Refining a minibinder against a STAS/SEC14 domain protein

The starting design is a helical minibinder of 94 residues that rests its second, third and fourth helices against a STAS/SEC14 domain-containing protein from the Terrabacteria group. All structures and binding outcomes here are computed predictions, and none comes from an experiment.

Target sequence: MDDHVYFAASGVASVRWEEPHGTVVVEWEGWANTAEFAGLLDAEIAALKAHSGSRMLADCRRQRVLNPADQERAEREWTPRAIEAGLKRLAVVMPESDVAAAKIQQRLDSAKQAIRIRYFASVDEAREWLGR

Starting binder: SGEEEARDAAARAEVERLVERLLRARTDADRQRVGRILANEVALAEVVLVLGPELFGEFDTLLNVVTDTATDPRERRRAVRALARRVLERLRAQ

Modelled complex:
Amino acid sequence: MDDHVYFAASGVASVRWEEPHGTVVVEWEGWANTAEFAGLLDAEIAALKAHSGSRMLADCRRQRVLNPADQERAEREWTPRAIEAGLKRLAVVMPESDVAAAKIQQRLDSAKQAIRIRYFASVDEAREWLGR
Amino acid sequence: SGEEEARDAAARAEVERLVERLLRARTDADRQRVGRILANEVALAEVVLVLGPELFGEFDTLLNVVTDTATDPRERRRAVRALARRVLERLRAQ
């Protein structure tokens, strides 16, 4: 029993609790519409709360550029919820797209005051940092 | 620059091609499938550069309508036809 799945939409993303590492893992597969993005963000919070988790790995290698209004809403609304849920460390594996990468950094910028956020080129590096 | 203008023209052509394909889809399943292709294969950043911010809102609405599985098929078809035509008209008027 390796994972509790909190969100899964093929071609969009998945959110799971990875029991061996005590980590909420988000794996992006492409583009998410407004409803899908909102649901996946809610699942991240639910997973953190359900497991008293403090670590998150967001594998954004295949994330496409998302709707700007949705990203702005996430910065405003998700970040306080993640802090309240106990998120302390977030490792982000960056997409190849420079635009997508810049948007991810932009929407997480305000969270850096309360959450330790690091950006990585590979999942292995992200996991190593999260394991410290 | 000439390279920038060529890149913009290619992006515009790709958006136009995929939106036309979406408009011509004959079944609800095909509309949803083509909509996902459009959303994943056309970089939204390139769309903003090509279409401008005013038309981008209509394009984003189109993507949400076509990919929302909860939308009634008749409502989706009607909305897709209206939005896709408007996007194509504005692309061609530039």
């Amino acid at each position: 029993m390796d994972d509790h799945v909190y969100f899964a939409a093929s071609g969009v993303a998945s959110v799971r609790w990875e029991e061996p590492h005590g980590t909420v893992v988000v794996e992006w597969e492409g583009w998410a519409n407004t409803a899908e993005f909102a649901g996946l963000l809610d699942a991240e919070i639910a997973a953190l709360k359900a497991h008293s988790g403090s670590r998150m790995l967001a594998d954004c290698r295949r994330q496409r550029v998302l709707n700007p209004a949705d990203q702005e809403r996430a910065e405003r609304e998700w970040t306080p919820r993640a802090i309240e849920a106990g998120l302390k460390r977030l490792a982000v594996v960056m997409p190849e797209s420079d635009v997508a990468a810049a948007k991810i950094q932009q929407r997480l910028d305000s969270a850096k005051q309360a959450i330790r956020i690091r950006y990585f080129a590979s999942v292995d590096e992200a996991r190593e940092w999260l394991g410290r | 620059s000439g390279e920038e203008e060529a890149r913009d023209a290619a992006a515009r052509a790709e958006v136009e091609r995929l939106v036309e394909r979406l408009l011509r889809a004959r079944t609800d399943a095909d509309r949803q499938r083509v909509g996902r292709i459009l959303a994943n294969e056309v970089a939204l950043a390139e769309v903003v550069l090509v279409l401008g911010p005013e038309l981008f809102g209509e394009f984003d609405t189109l993507l949400n309508v076509v990919t929302d599985t909860a939308t009634d098929p008749r409502e989706r078809r009607r909305a897709v036809r209206a939005l896709a035509r408007r996007v194509l008209e504005r692309l061609r008027a530039q």

Target residues are always identified as such, and all others belong to the binder. On helix 2, R36 and N40 hydrogen-bond to the backbone of target W31, while A39 packs against that tryptophan. R36 also forms a salt bridge with target E36. On helix 3, A45 meets target V99. Helix 4 sets F56 against target P68, D60 against target N67, and L63, N64 and T67 along target W31, N33 and T34.

1. What does L44->V do to a loop position that only grazes target W31 and V65? Predicted affinity rises, and the variant becomes the current lead. The valine packs against target V65, and N40 gains a hydrogen bond to the backbone of target G11. The shorter side chain may let this region settle closer.

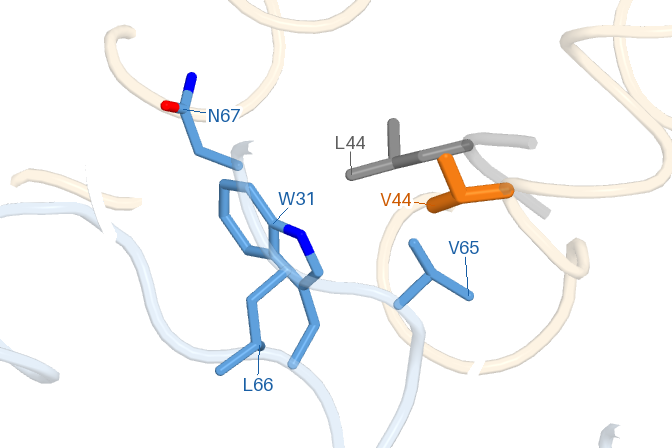
L44->V near target W31, V65, L66 and N67, with the old side chain gray, the new one orange and target residues blue. These views use one predicted model apiece and draw its polar contacts as dashes; the text counts only contacts that most of the models share.

2. N40 hydrogen-bonds to the backbones of target G11 and W31, and through its own backbone to target R64. How does N40->M fare? It is strongly disfavored by the calculation. Methionine keeps the bond to target R64 and lies against target G30, while T67 gains packing with target W31. These contacts probably cannot repay the two hydrogen bonds lost with the amide.

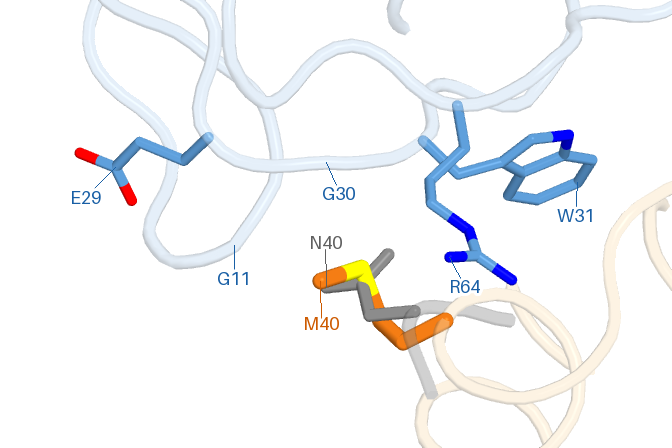
N40->M beside target G11, G30, W31 and R64.

3. What follows from R36->W/N64->H, when R36 bonds to target W31 and E36, and N64 touches target N33 and hydrogen-bonds to target T34? The pair is predicted to be severely damaging. No reliable binding arrangement emerges, so the new contacts are unknown. Rings may fit poorly at these polar sites, but neither substitution can be blamed separately.

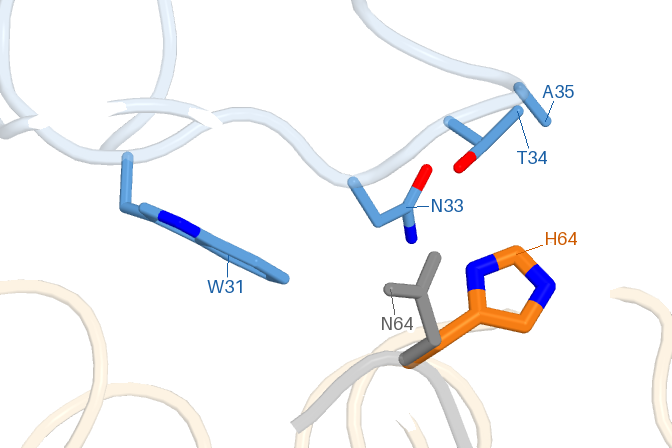
N64->H laid onto the earlier design's pose, near target W31, N33, T34 and A35.

4. Can arginine, in N40->R, take over the asparagine's bonds to target G11, W31 and R64? Predicted affinity falls steeply. R40 merely brushes target R64, and R36 loses its bond to the backbone of target W31, although T67 gains packing on that residue. Arginine seems too long for the site, and its charge may be unwelcome beside a target arginine.

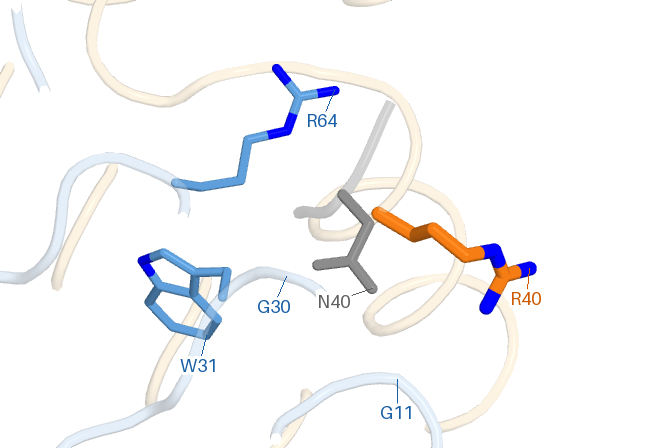
N40->R with target G11, G30, W31 and R64.

5. N64 rests on target N33 and hydrogen-bonds to both the backbone and side chain of target T34. What happens with the similarly shaped N64->D? The calculation strongly disfavors it. Aspartate keeps both bonds and packs against target T34 instead of target N33, which hardly explains so large a loss. One possibility is that a charge on so short a side chain is costly to remove from water.

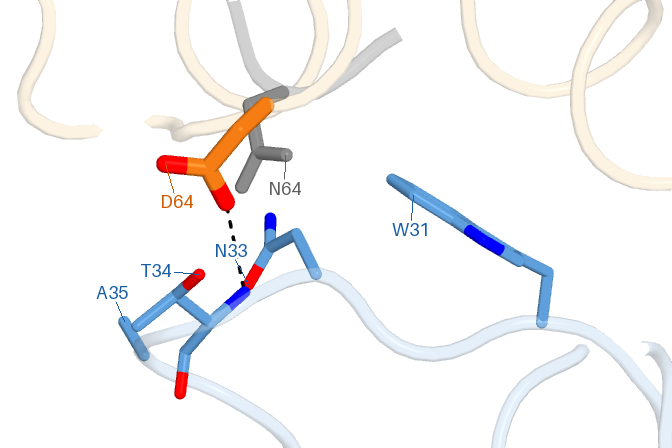
N64->D among target W31, N33, T34 and A35.

6. L63 packs against target W31, so what is the effect of another hydrophobic residue, in L63->V? Predicted affinity falls sharply. Valine still touches the tryptophan, so the contacts alone give no explanation. Being shorter and branched near the backbone, it may cover the ring less well and support helix 4 less effectively.

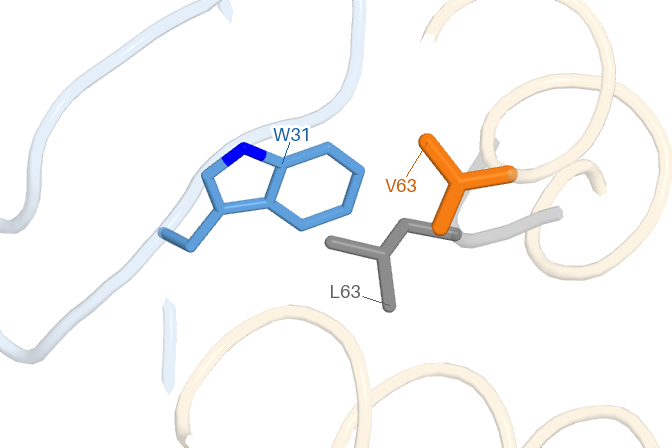
L63->V next to target W31.

7. How does R36->L/E41->M/N64->I perform, given that R36 bonds to target W31 and E36, E41 skims target R64, and N64 engages target N33 and T34? It is predicted to be highly damaging. The binder cannot be placed with confidence. Hydrophobic side chains cannot reproduce the hydrogen bonds of R36 and N64, a plausible cause, though the three effects are not separated.

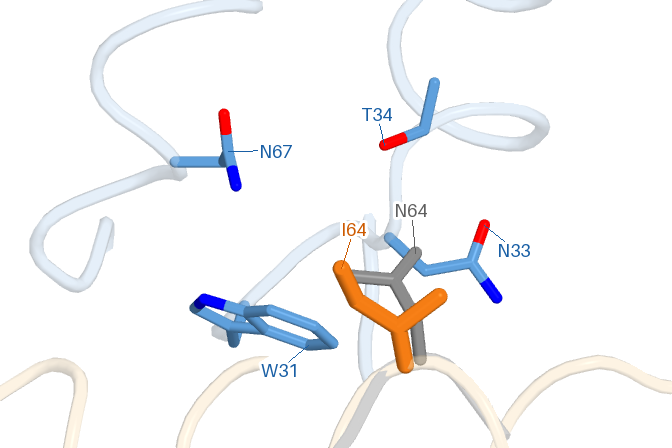
N64->I superposed on the earlier design's pose, with target W31, N33, T34 and N67.

8. What if L63->Q puts a polar residue where leucine meets target W31? Predicted affinity falls, though less than with valine. Glutamine still lies against the tryptophan, but N64 loses its packing with target N33. Glutamine's length may preserve part of leucine's role, while its amide makes a poorer partner for the ring.

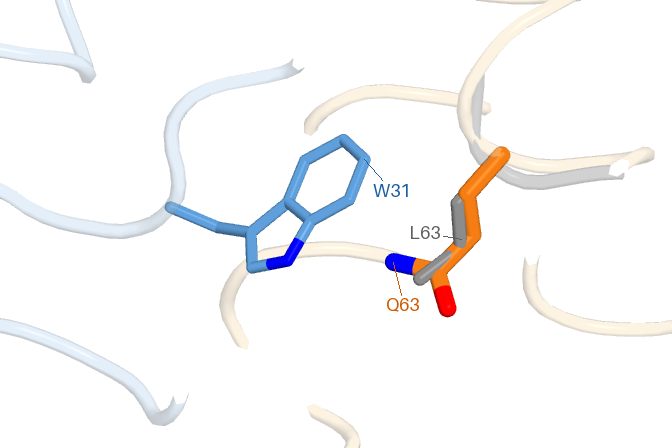
L63->Q beside target W31.

9. F56 lies against target P68, and N64 holds target N33 and T34. What comes of F56->L/N64->F? The combination is heavily disfavored by the calculation, which yields no trustworthy model of the complex. Phenylalanine cannot make the asparagine's hydrogen bonds, and leucine offers the proline no aromatic face. Either loss could contribute.

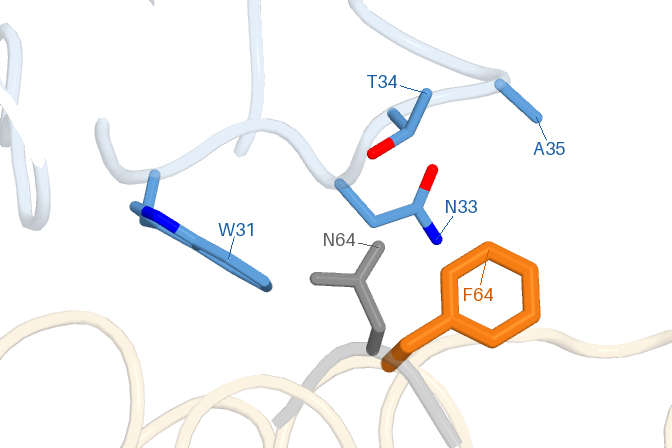
N64->F near target W31, N33, T34 and A35.

10. What does E41->D/V44->A/N64->T do, where E41 grazes target R64, V44 packs against target V65, and N64 bonds to target T34? Predicted affinity falls a long way. D41 and A44 make no lasting contact, and T64 only brushes target W31 and N67. E46 replaces A45 against target V99, and T67 gains packing with target W31. The smaller side chains may lack the necessary reach, but their individual shares are unknown.

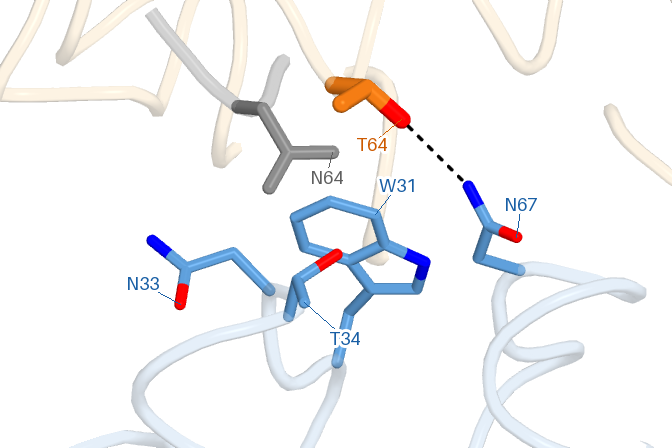
N64->T with target W31, N33, T34 and N67.

11. Can hydroxyl groups serve in N40->Y/N64->S, replacing amides that bond to target G11 and W31 and to target T34, respectively? This step is predicted to be very damaging, and the binder's position becomes uncertain. Tyrosine may be too bulky and serine too short, although the result cannot distinguish these explanations.

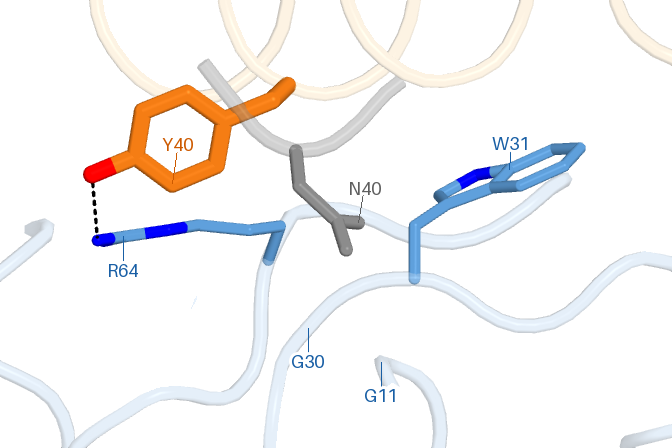
N40->Y beside target G11, G30, W31 and R64.

12. R36 joins a hydrogen bond to the backbone of target W31 with a salt bridge to target E36. How does R36->H compare? The calculation disfavors it by a wide margin. Histidine packs against target W31 and hydrogen-bonds to target E36, but the backbone bond and salt bridge disappear. N40 trades its bond to target G11 for packing with target G30, and T67 meets target W31. Arginine's reach and charge both appear to matter.

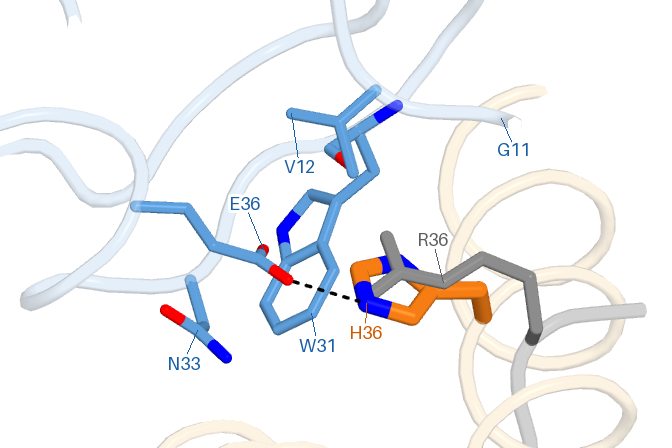
R36->H among target G11, V12, W31, N33 and E36.

13. A43 and G57 have no steady partner on the target, whereas N64 engages target N33 and T34. What results from A43->G/G57->A/N64->E? It is predicted to be advantageous, and all three substitutions enter the current lead. E64 keeps the asparagine's contacts, despite approaching the like charge of target D70. G43 and A57 make no steady contact, but N40, A45 and T67 gain packing with target G30, V65 and W31, respectively. Alanine may stabilize helix 4 and glycine may relax the end of helix 2, though this step isolates neither.

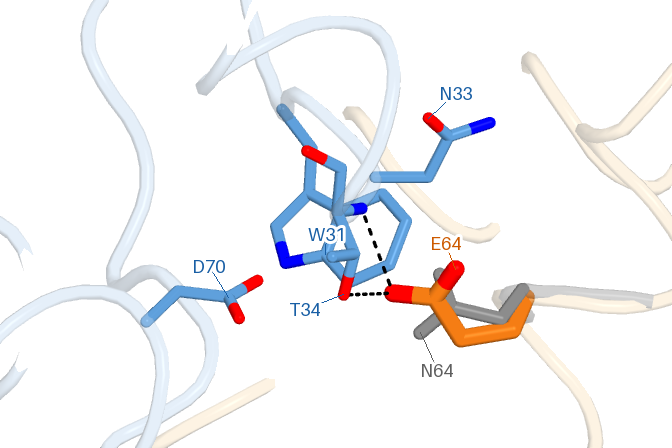
N64->E with target W31, N33, T34 and D70.

14. What about E41->D/L63->A/D68->E, where L63 packs against target W31, and E41 and D68 lightly touch target R64 and N33, respectively? Predicted affinity falls drastically, leaving no dependable structure to inspect. The single substitutions at L63 make its truncation a likely cause, but the two acidic replacements could also contribute.

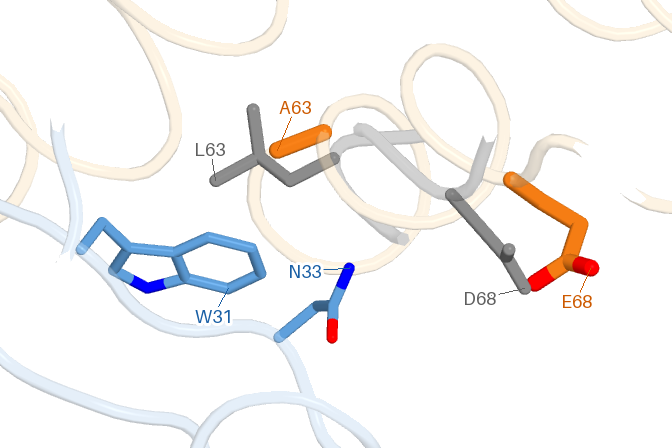
L63->A/D68->E laid onto the earlier design's pose, beside target W31 and N33.

15. R36 bonds to target W31 and E36, A39 sits against target W31, and D60 now just skims target N67 and P68. How does R36->Y/A39->Y/D60->Y fare? It is strongly disfavored by the calculation, and no convincing bound arrangement is found. Losing the salt bridge and crowding the tryptophan are both plausible causes that this step cannot separate.

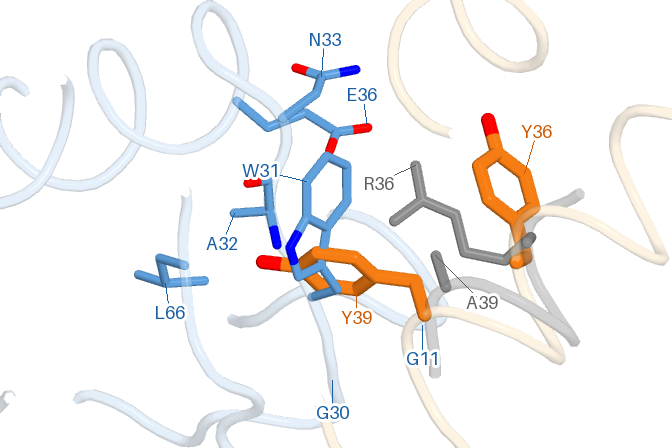
R36->Y/A39->Y superposed on the earlier design's pose, near target G30, W31, N33, E36 and L66.

16. What is the effect of V42->M/V47->S/L63->F, when V42 grazes target R64, V47 has no steady target contact, and L63 rests on target W31? The set is predicted to be severely damaging. With the binder's placement unresolved, no contacts explain the result. Phenylalanine might crowd the tryptophan, or replacing the valines might disturb the binder's own fold.

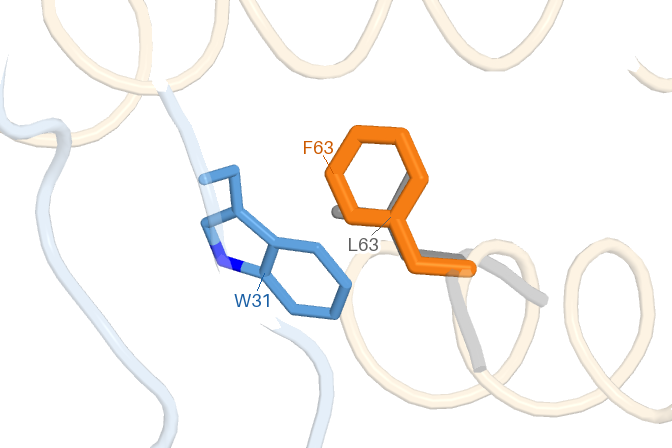
L63->F laid onto the earlier design's pose, next to target W31.

17. E64 touches target N33, bonds to target T34 and lies near target D70. What does the reversal E64->N do? It is predicted to be tolerated, with essentially no change, and the current lead keeps E64. Asparagine makes the same contacts with target N33 and T34, while N40 loses its packing with target G30. The gain in step 13 therefore probably comes from A43->G, G57->A or both.

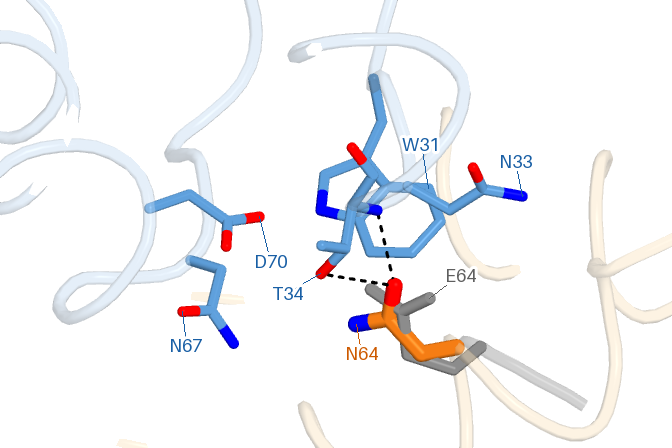
E64->N among target W31, N33, T34, N67 and D70.

18. In the current lead, neither I37 nor V44 keeps a steady hold on the target. What does I37->R/V44->N bring? Predicted affinity rises, and both substitutions are kept. R37 makes no lasting contact, and N44 only brushes target R64. However, G43 gains a backbone-to-backbone hydrogen bond with target V65, and A45 leaves that valine to pack against target A100 and K103. N40 loses its contacts with target G11 and G30. The benefit seems to come from an indirect reseating, which cannot be assigned to either substitution alone.

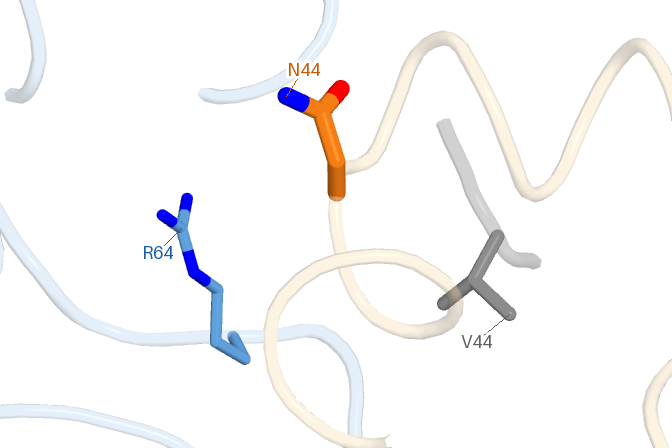
V44->N near target R64, with the old binder laid onto the new pose.

The best design overall is the product of step 18: SGEEEARDAAARAEVERLVERLLRARTDADRQRVGRRLANEVGNAEVVLVLGPELFAEFDTLLEVVTDTATDPRERRRAVRALARRVLERLRAQ

It differs from the start by I37->R/A43->G/L44->N/G57->A/N64->E. The calculation favors it greatly over the starting design and models its interface with confidence.

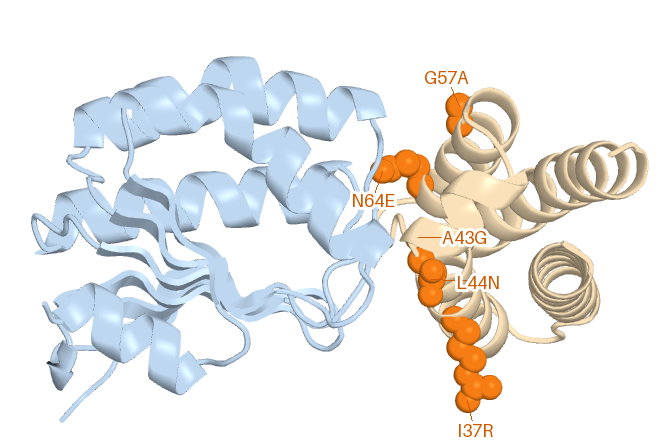
The whole final complex, with the target pale blue, the binder pale orange and side chains that differ from the start as orange spheres.

The predictions favor a binder that surrounds target W31 with packing while hydrogen-bonding to its backbone. On helix 2, that means a long, positive arginine at 36 that also reaches target E36, and a compact asparagine at 40. On helix 4, it means leucine at 63, with A39 and T67 completing the contacts around the tryptophan. At 64, asparagine and glutamate serve about equally as hydrogen-bond partners for target T34.

A second patch of the modelled interface uses the backbone of G43 and the side chains of V48 and F56 against target V65, with F56 also covering target P68. A45, E46 and L49 meet target V99, and E46 bonds to target S97. These positions are not tested singly, so their preferences are less certain.

The predicted gains appear to come from positions with little direct contact, especially around the end of helix 2, while the central contacts are preserved. The calculations argue against histidine at 36, long side chains at 40, valine or glutamine at 63, and aspartate at 64. They also disfavor every tested combination that puts a bulky aromatic residue at one of these four positions.